# Mutating a nanobody against a bacterial CARD domain-containing protein

The target is a bacterial CARD domain-containing protein, or possibly one domain of it. The site is a helical surface where leucines and valine lie among polar and acidic side chains.

Target sequence: MASIRRLKKDINYLTDEIVQHGLLINLLYQDVEDKVKDILETALEDRKELMQRVCAKKQTKGVYKQIRKDLIEKVDSSFEKLAELTK

The binder is a 124-residue nanobody that begins without a reliably predicted pose.

Starting sequence: QVQLQESGGGLVQAGGSLRLSCTVSGRIGSNSAMGWFRQAAGKGREFVAAMGGSKYVKYHTDSVKGRFTISKDSAKNTMYLQMNSLKPEDTAVYYCAHADLDLGGLSFKFSTNWGQGTQVTVSS

The structures are predictions, and every change in binding is a model's judgment of the interface, not a measurement. Residues are numbered sequentially along each chain, without an antibody numbering scheme. Mutations are always in the nanobody, and the residues they contact belong to the target. Each trial modifies the best design so far, called the parent.

1. What does Lys55Arg do in CDR2? With the starting pose uncertain, the lysine has no contacts we can assign. The variant ranks higher and becomes the parent. Arg55 lies against the target's Glu17, and its broad, positively charged tip may help settle the loop beside that acid.

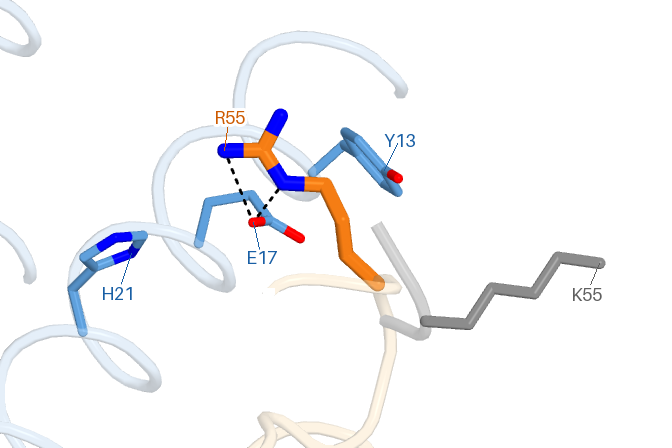
Lys55Arg near the target's Tyr13, Glu17 and His21, with the old side chain gray, the new one orange and target residues blue. Throughout, dashed lines are the polar contacts of just the one model drawn; the text follows the consensus of the predictions, so the two can differ.

2. How does Gly52Leu/Leu101Ala fare? Gly52 in CDR2 only grazes Gln20 and Leu24, while Leu101 in CDR3 rests on Val19 and Leu23. The pair ranks lower, and the model can no longer place the nanobody with confidence. Shortening Leu101 may uncover a hydrophobic patch, though this trial cannot separate the two mutations.

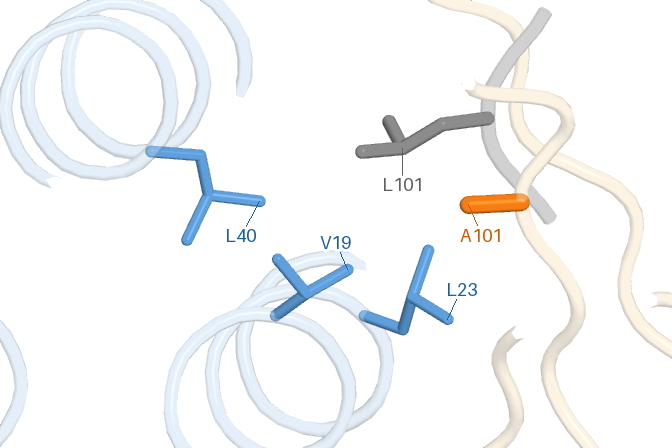
Leu101Ala with the target's Val19, Leu23 and Leu40.

3. What comes of Ser30Thr/Asn31Arg/Phe110Trp? In CDR1, Ser30 brushes Gln20 and Asn31 sits against Asp16 and Val19. Phe110 in CDR3 spans Leu23, Asn26, Glu33, Val36, Lys37 and Leu40. Binding is predicted to weaken, and no dependable pose remains. Arginine and tryptophan both add bulk where side chains already meet the target, so crowding is plausible.

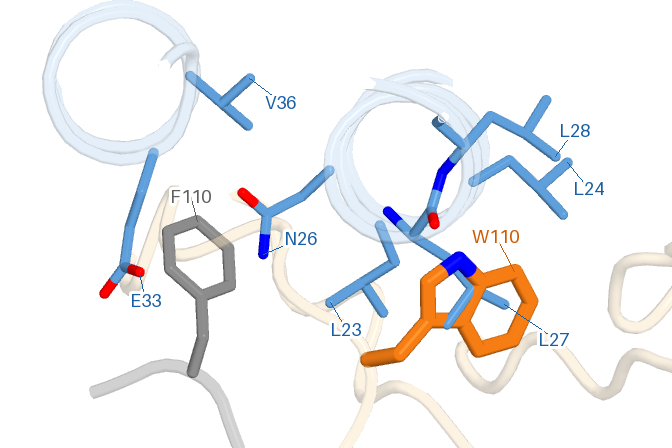
Phe110Trp, overlaid on the parent's pose, with the target's Leu23, Leu24, Asn26, Leu27, Leu28, Glu33 and Val36.

4. What about Ser30Thr/Leu101Asp/Phe108Trp? Ser30 is at the fringe near Gln20, Leu101 covers Val19 and Leu23, and Phe108 in CDR3 lies across Lys37, Leu40, Glu41 and Leu44. This variant ranks below the parent, with its placement uncertain. Burying aspartate against hydrocarbon is usually costly, although the larger ring at 108 or the threonine could also contribute.

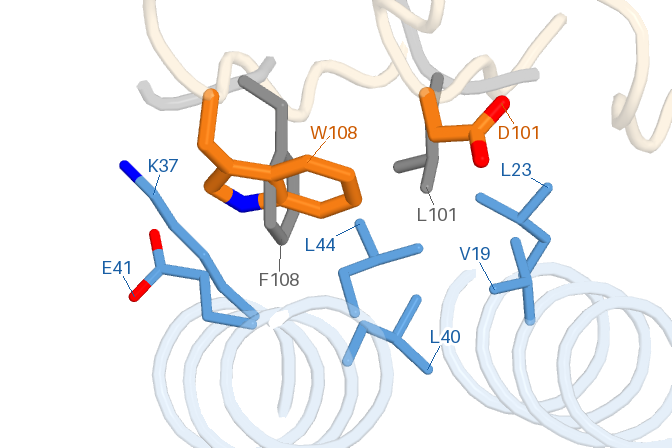
Phe108Trp and Leu101Asp with the target's Val19, Leu23, Lys37, Leu40, Glu41 and Leu44.

5. What is the effect of Ser32Leu alone? This CDR1 serine makes only glancing contact with Gln20 and Leu23. The mutant is predicted to bind more weakly and has no settled pose. A nearby target leucine might seem to invite a hydrophobic partner, but there is probably too little room for one this large.

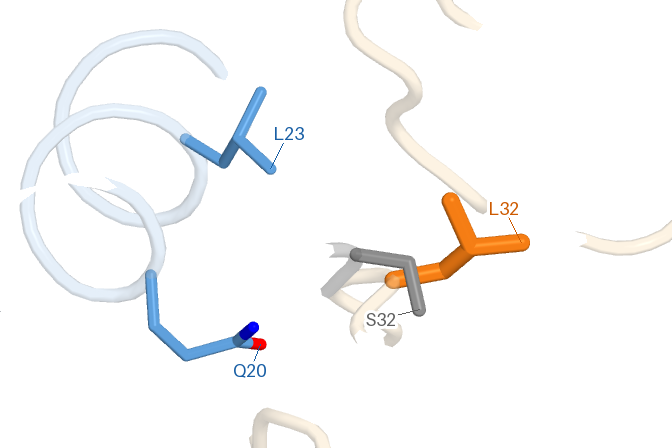
Ser32Leu beside the target's Gln20 and Leu23.

6. Does Phe110Leu change anything? The phenylalanine ring reaches from Leu23 and Asn26 across to Lys37 and Leu40. The ranking is about level, so the parent stays. Leucine keeps only Asn26, Glu33 and Val36. Elsewhere in the nanobody, Ala99 meets the target's Leu27 as Phe37 leaves it, and Thr112 gains a hydrogen bond to the target's Asn26. The ring appears dispensable, perhaps because its neighbors compensate.

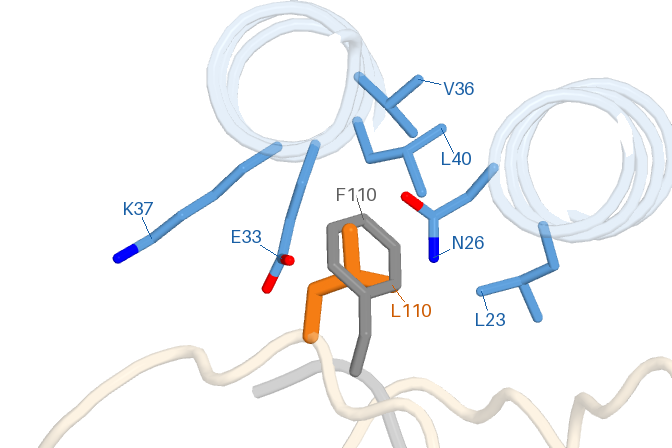
Phe110Leu with the target's Leu23, Asn26, Glu33, Val36, Lys37 and Leu40.

7. How does Gly52Leu/Arg55Ser/Leu106Thr/Phe110Leu compare? Gly52 skims Gln20 and Leu24, Arg55 leans on Glu17, Leu106 has no lasting contact, and Phe110 covers its broad patch. The combination ranks higher, and all four mutations carry forward. Leu52 now fits against Gln20, His21 and Leu24, while Ser55 just grazes Gln20 and Thr106 stays free. Leu110 contacts Leu23, Asn26, Glu33 and Val36, and the nanobody's Thr112 again bonds to Asn26. Filling the space at 52 may help, which would point to Leu101Ala as the trouble in trial 2, but neither mutation is tested alone.

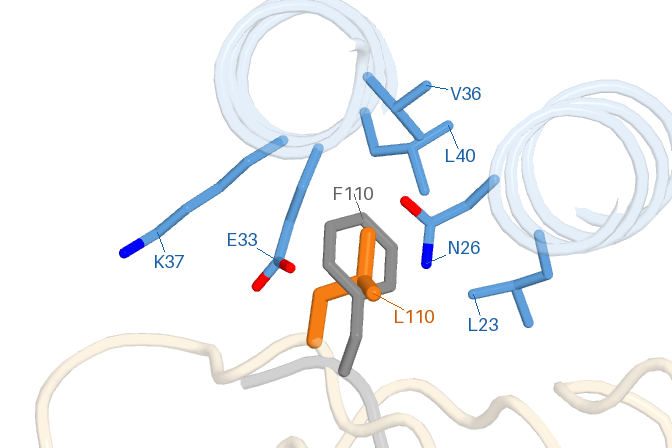
Phe110Leu among the target's Leu23, Asn26, Glu33, Val36, Lys37 and Leu40.

8. What follows from Ser32His/Ala33Ser/Gly35Ser/Leu52Phe? Ser32 lightly touches Gln20 and Leu23, Ala33 nestles against Leu23 and Leu24, Gly35 brushes Leu27, and Leu52 contacts Gln20, His21 and Leu24. The variant ranks far lower and cannot be placed reliably. Every replacement is larger, and the serines bring hydroxyls toward leucines, so a tight hydrophobic fit may be spoiled in several places.

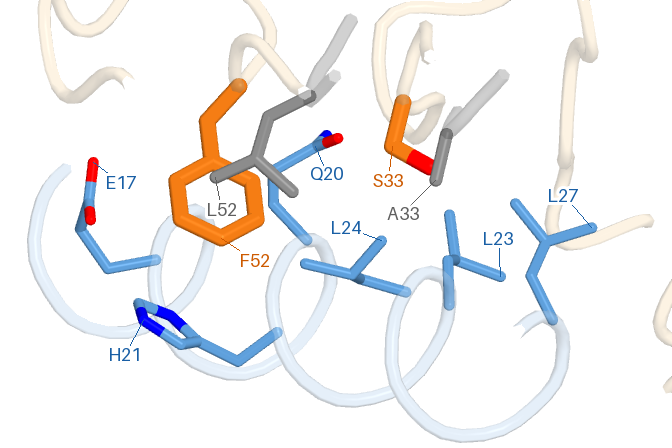
Leu52Phe and Ala33Ser with the target's Glu17, Gln20, His21, Leu23, Leu24 and Leu27.

9. What does Ser55Arg do on this parent? The serine hardly touches Gln20. Restoring arginine lowers the ranking. Arg55 forms a salt bridge with Glu17 and both stacks against and hydrogen-bonds to Tyr13, but the nanobody's Ser54 loses a backbone hydrogen bond to Gln20. That trade may be unfavorable. Set beside trial 1, it suggests that arginine's value depends on the surrounding loop.

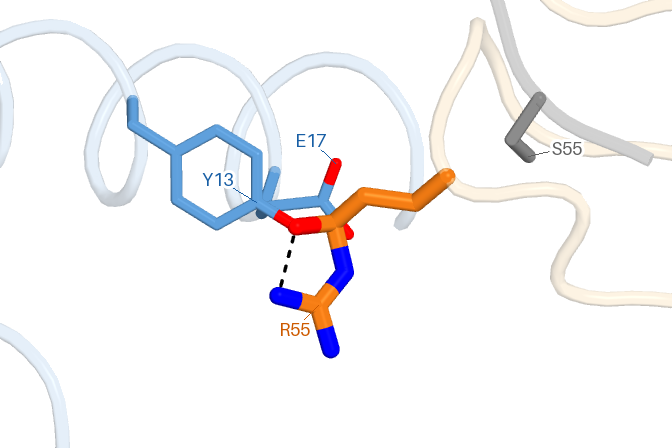
Ser55Arg with the target's Tyr13 and Glu17.

10. Where does Ser107Lys/Phe108Val/Leu110Thr take CDR3? Ser107 has no regular partner, Phe108 lies on Lys37, Leu40 and Glu41, and Leu110 on Leu23, Asn26, Glu33 and Val36. The trio is predicted to bind more tightly and becomes the parent. Lys107 makes no persistent contact, Val108 keeps only Glu41, and Thr110 only Leu23. The nanobody's Thr112 also loses its bond to Asn26. These reduced contacts do not explain the gain.

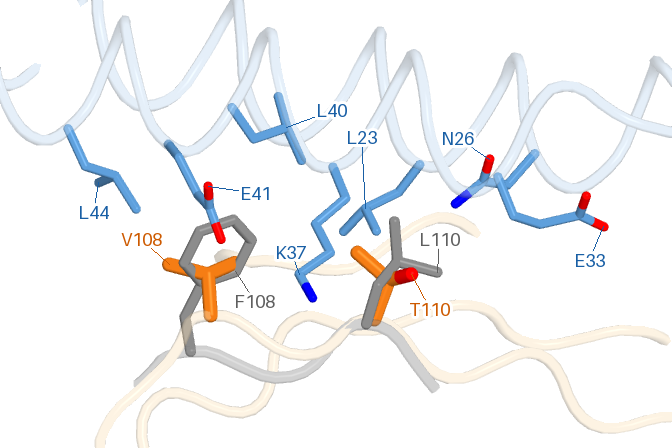
Leu110Thr and Phe108Val with the target's Leu23, Asn26, Glu33, Lys37, Leu40, Glu41 and Leu44.

11. How does Ser30Thr/Tyr59Thr/His98Glu/Val108Pro turn out? Ser30 grazes Gln20, and Tyr59 in CDR2 hydrogen-bonds to His21 while resting on Leu24. In CDR3, His98 brushes Leu27 and Val108 meets Glu41. The set ranks lower. Thr30 and Thr59 fall out of contact, Glu98 still brushes Leu27, and Pro108 adds Leu44. The nanobody's Thr110 gains Lys37, while its Phe37 loses Leu28. One likely cost is that threonine cannot match tyrosine's reach.

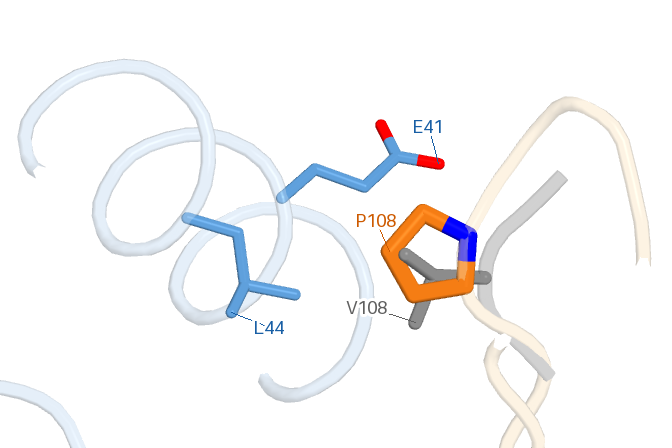
Val108Pro with the target's Glu41 and Leu44.

12. What happens with Ser32Ala/Ala99Ser? Ser32 skims Gln20 and Leu23, and Ala99 in CDR3 sits on Leu23 and Leu27. The pair ranks higher and is kept. Ala32 just touches Leu23, while Ser99 retains both leucines and adds a hydrogen bond to Asn26. The nanobody's Asn31 gains hydrogen bonds to Asp16 and Gln20, as its Gly53 and Ser54 give up theirs to Gln20. Both positions stay small, and the rearranged bonds may account for the improvement.

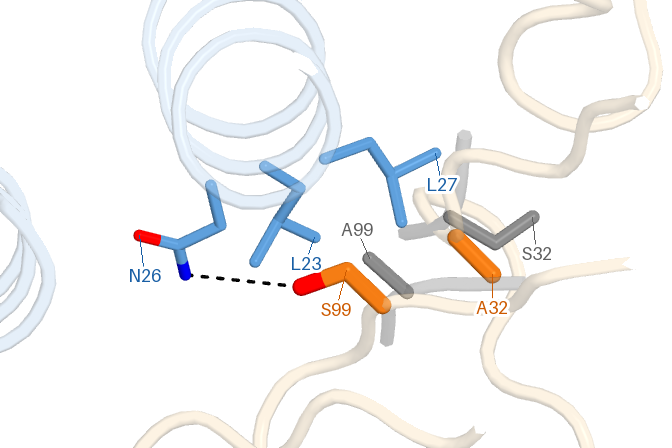
Ala99Ser and Ser32Ala with the target's Leu23, Asn26 and Leu27.

13. What is the result of Ser55Arg/Ser99Gly/Lys109Ser/Thr110Phe? Ser55 and Lys109 have no stable contacts here. Ser99 and Thr110 both touch Leu23 and hydrogen-bond to Asn26, and Ser99 also meets Leu27. Predicted binding is weaker. Arg55 forms a salt bridge with Glu17, Ser109 stays free, and Phe110 spreads over a wide patch, but Gly99 scarcely reaches the leucines. The nanobody's Leu101 gains Leu23, its Thr106 gains Leu44 and Glu45, and its Ala33 loses Leu24. Giving up both hydroxyl bonds to Asn26 may outweigh the additions.

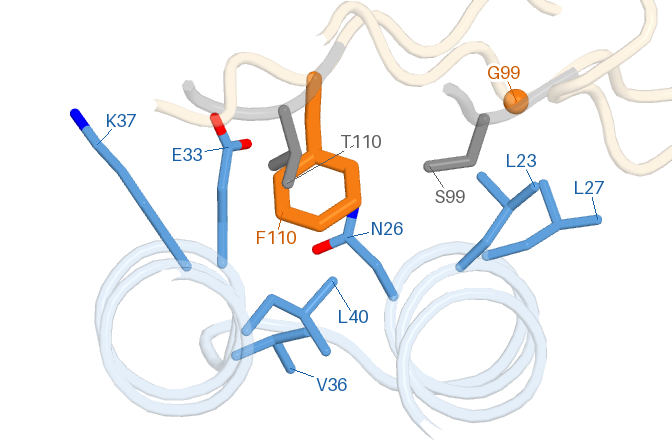
Thr110Phe and Ser99Gly with the target's Leu23, Asn26, Leu27, Glu33, Val36, Lys37 and Leu40.

14. How does CDR2 respond to Ser54Ala/Ser55Arg? Neither serine holds a consistent contact in this parent. The variant ranks higher, and both mutations stay. Ala54 remains free, Arg55 lies against Tyr13, and the nanobody's Thr110 and Thr112 gain hydrogen bonds to the target's Glu33. Unlike in trial 9, position 54 has no bond to Gln20 left to lose, which may make arginine easier to accommodate, though the alanine could matter too.

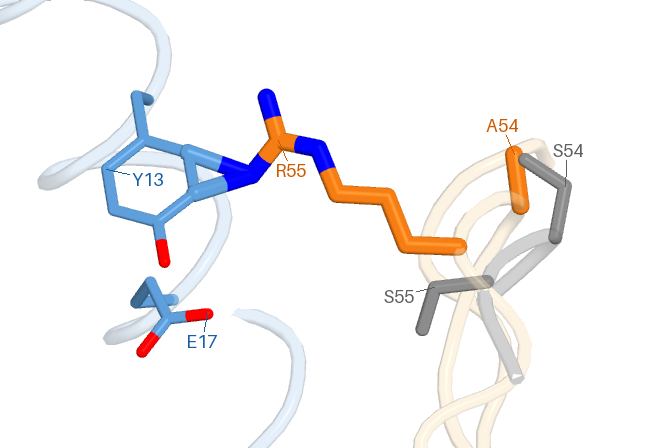
Ser55Arg and Ser54Ala with the target's Tyr13 and Glu17.

15. What does Asn31Gly/Tyr59Gln bring? Asn31 hydrogen-bonds to Asp16 and Gln20 and also touches Val19, while Tyr59 rests on Leu24. The ranking falls steeply. Gly31 only grazes Gln20 and Leu23, Gln59 finds no lasting partner, and the nanobody's Thr112 loses its bond to Glu33. The drop probably reflects the missing amide, the missing ring, or both.

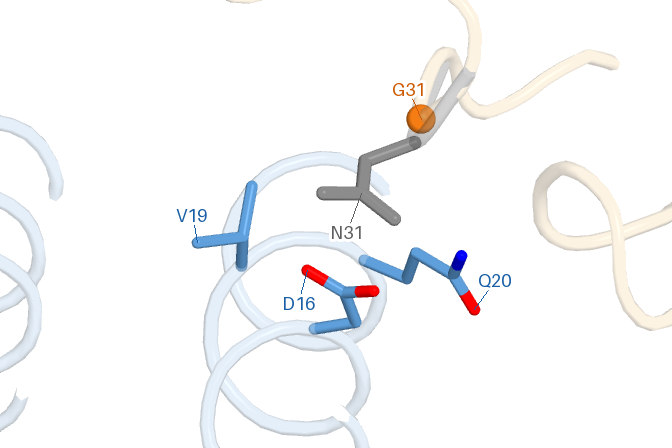
Asn31Gly with the target's Asp16, Val19 and Gln20.

16. Does Tyr56Gly make a difference? This CDR2 tyrosine has no sustained contact with the target. The mutant is predicted to bind more tightly and replaces the parent. Gly56 makes no contact either, although the nanobody's Ala97 now meets the target's Leu27. The effect is presumably indirect, perhaps because glycine permits a backbone shape that seats the nanobody better.

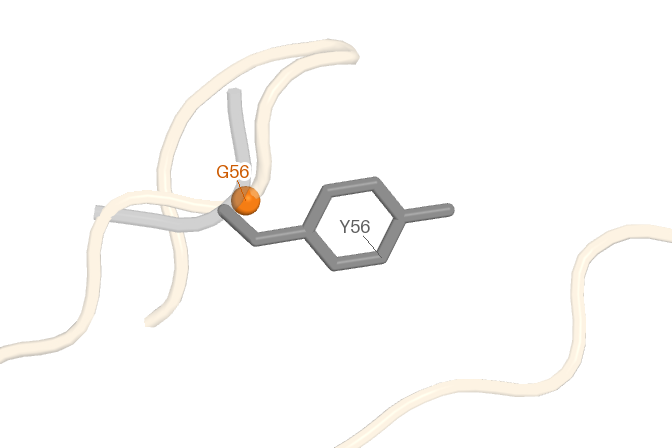
Tyr56Gly, with no target residue near enough to be drawn.

The design from trial 16 is the best overall. It ranks far above the start and has a confidently predicted interface.

Final sequence: QVQLQESGGGLVQAGGSLRLSCTVSGRIGSNAAMGWFRQAAGKGREFVAAMLGARGVKYHTDSVKGRFTISKDSAKNTMYLQMNSLKPEDTAVYYCAHSDLDLGGTKVKTSTNWGQGTQVTVSS

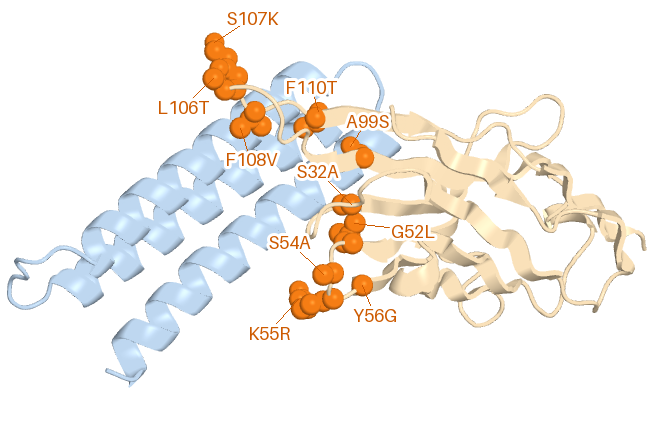
The final complex, with the target pale blue, the nanobody pale orange and side chains that differ from the start as orange spheres.

So what does this target want? The predictions favor close, mostly compact cover for its Val19, Leu23, Leu24, Leu27 and Leu28. The nanobody supplies this with Ala33, Leu52, Ala97 and Leu101, helped by the framework rings of Phe37 and Phe47.

Around that core, they favor neutral hydrogen-bonding side chains: the nanobody's Asn31 for the target's Asp16 and Gln20, Tyr59 for His21, Ser99 and Thr110 for Asn26, and Thr112 for Glu33. At the edges, a modest Val108 suffices against Glu41. Arg55 finishes against Tyr13 with a salt bridge to Glu17, but is favored only in some loop settings. Glycine is preferred to tyrosine at 56, despite making no contact.

The clearest thing to avoid is bulk at nanobody position 32. With less certainty, since these changes come in groups, the predictions also discourage enlarging 33 and 35, using phenylalanine at 52 or tryptophan at 108 or 110, shortening or charging Leu101, putting glycine at 99, and replacing Asn31 or Tyr59. On this surface, more contact does not reliably earn a higher rank.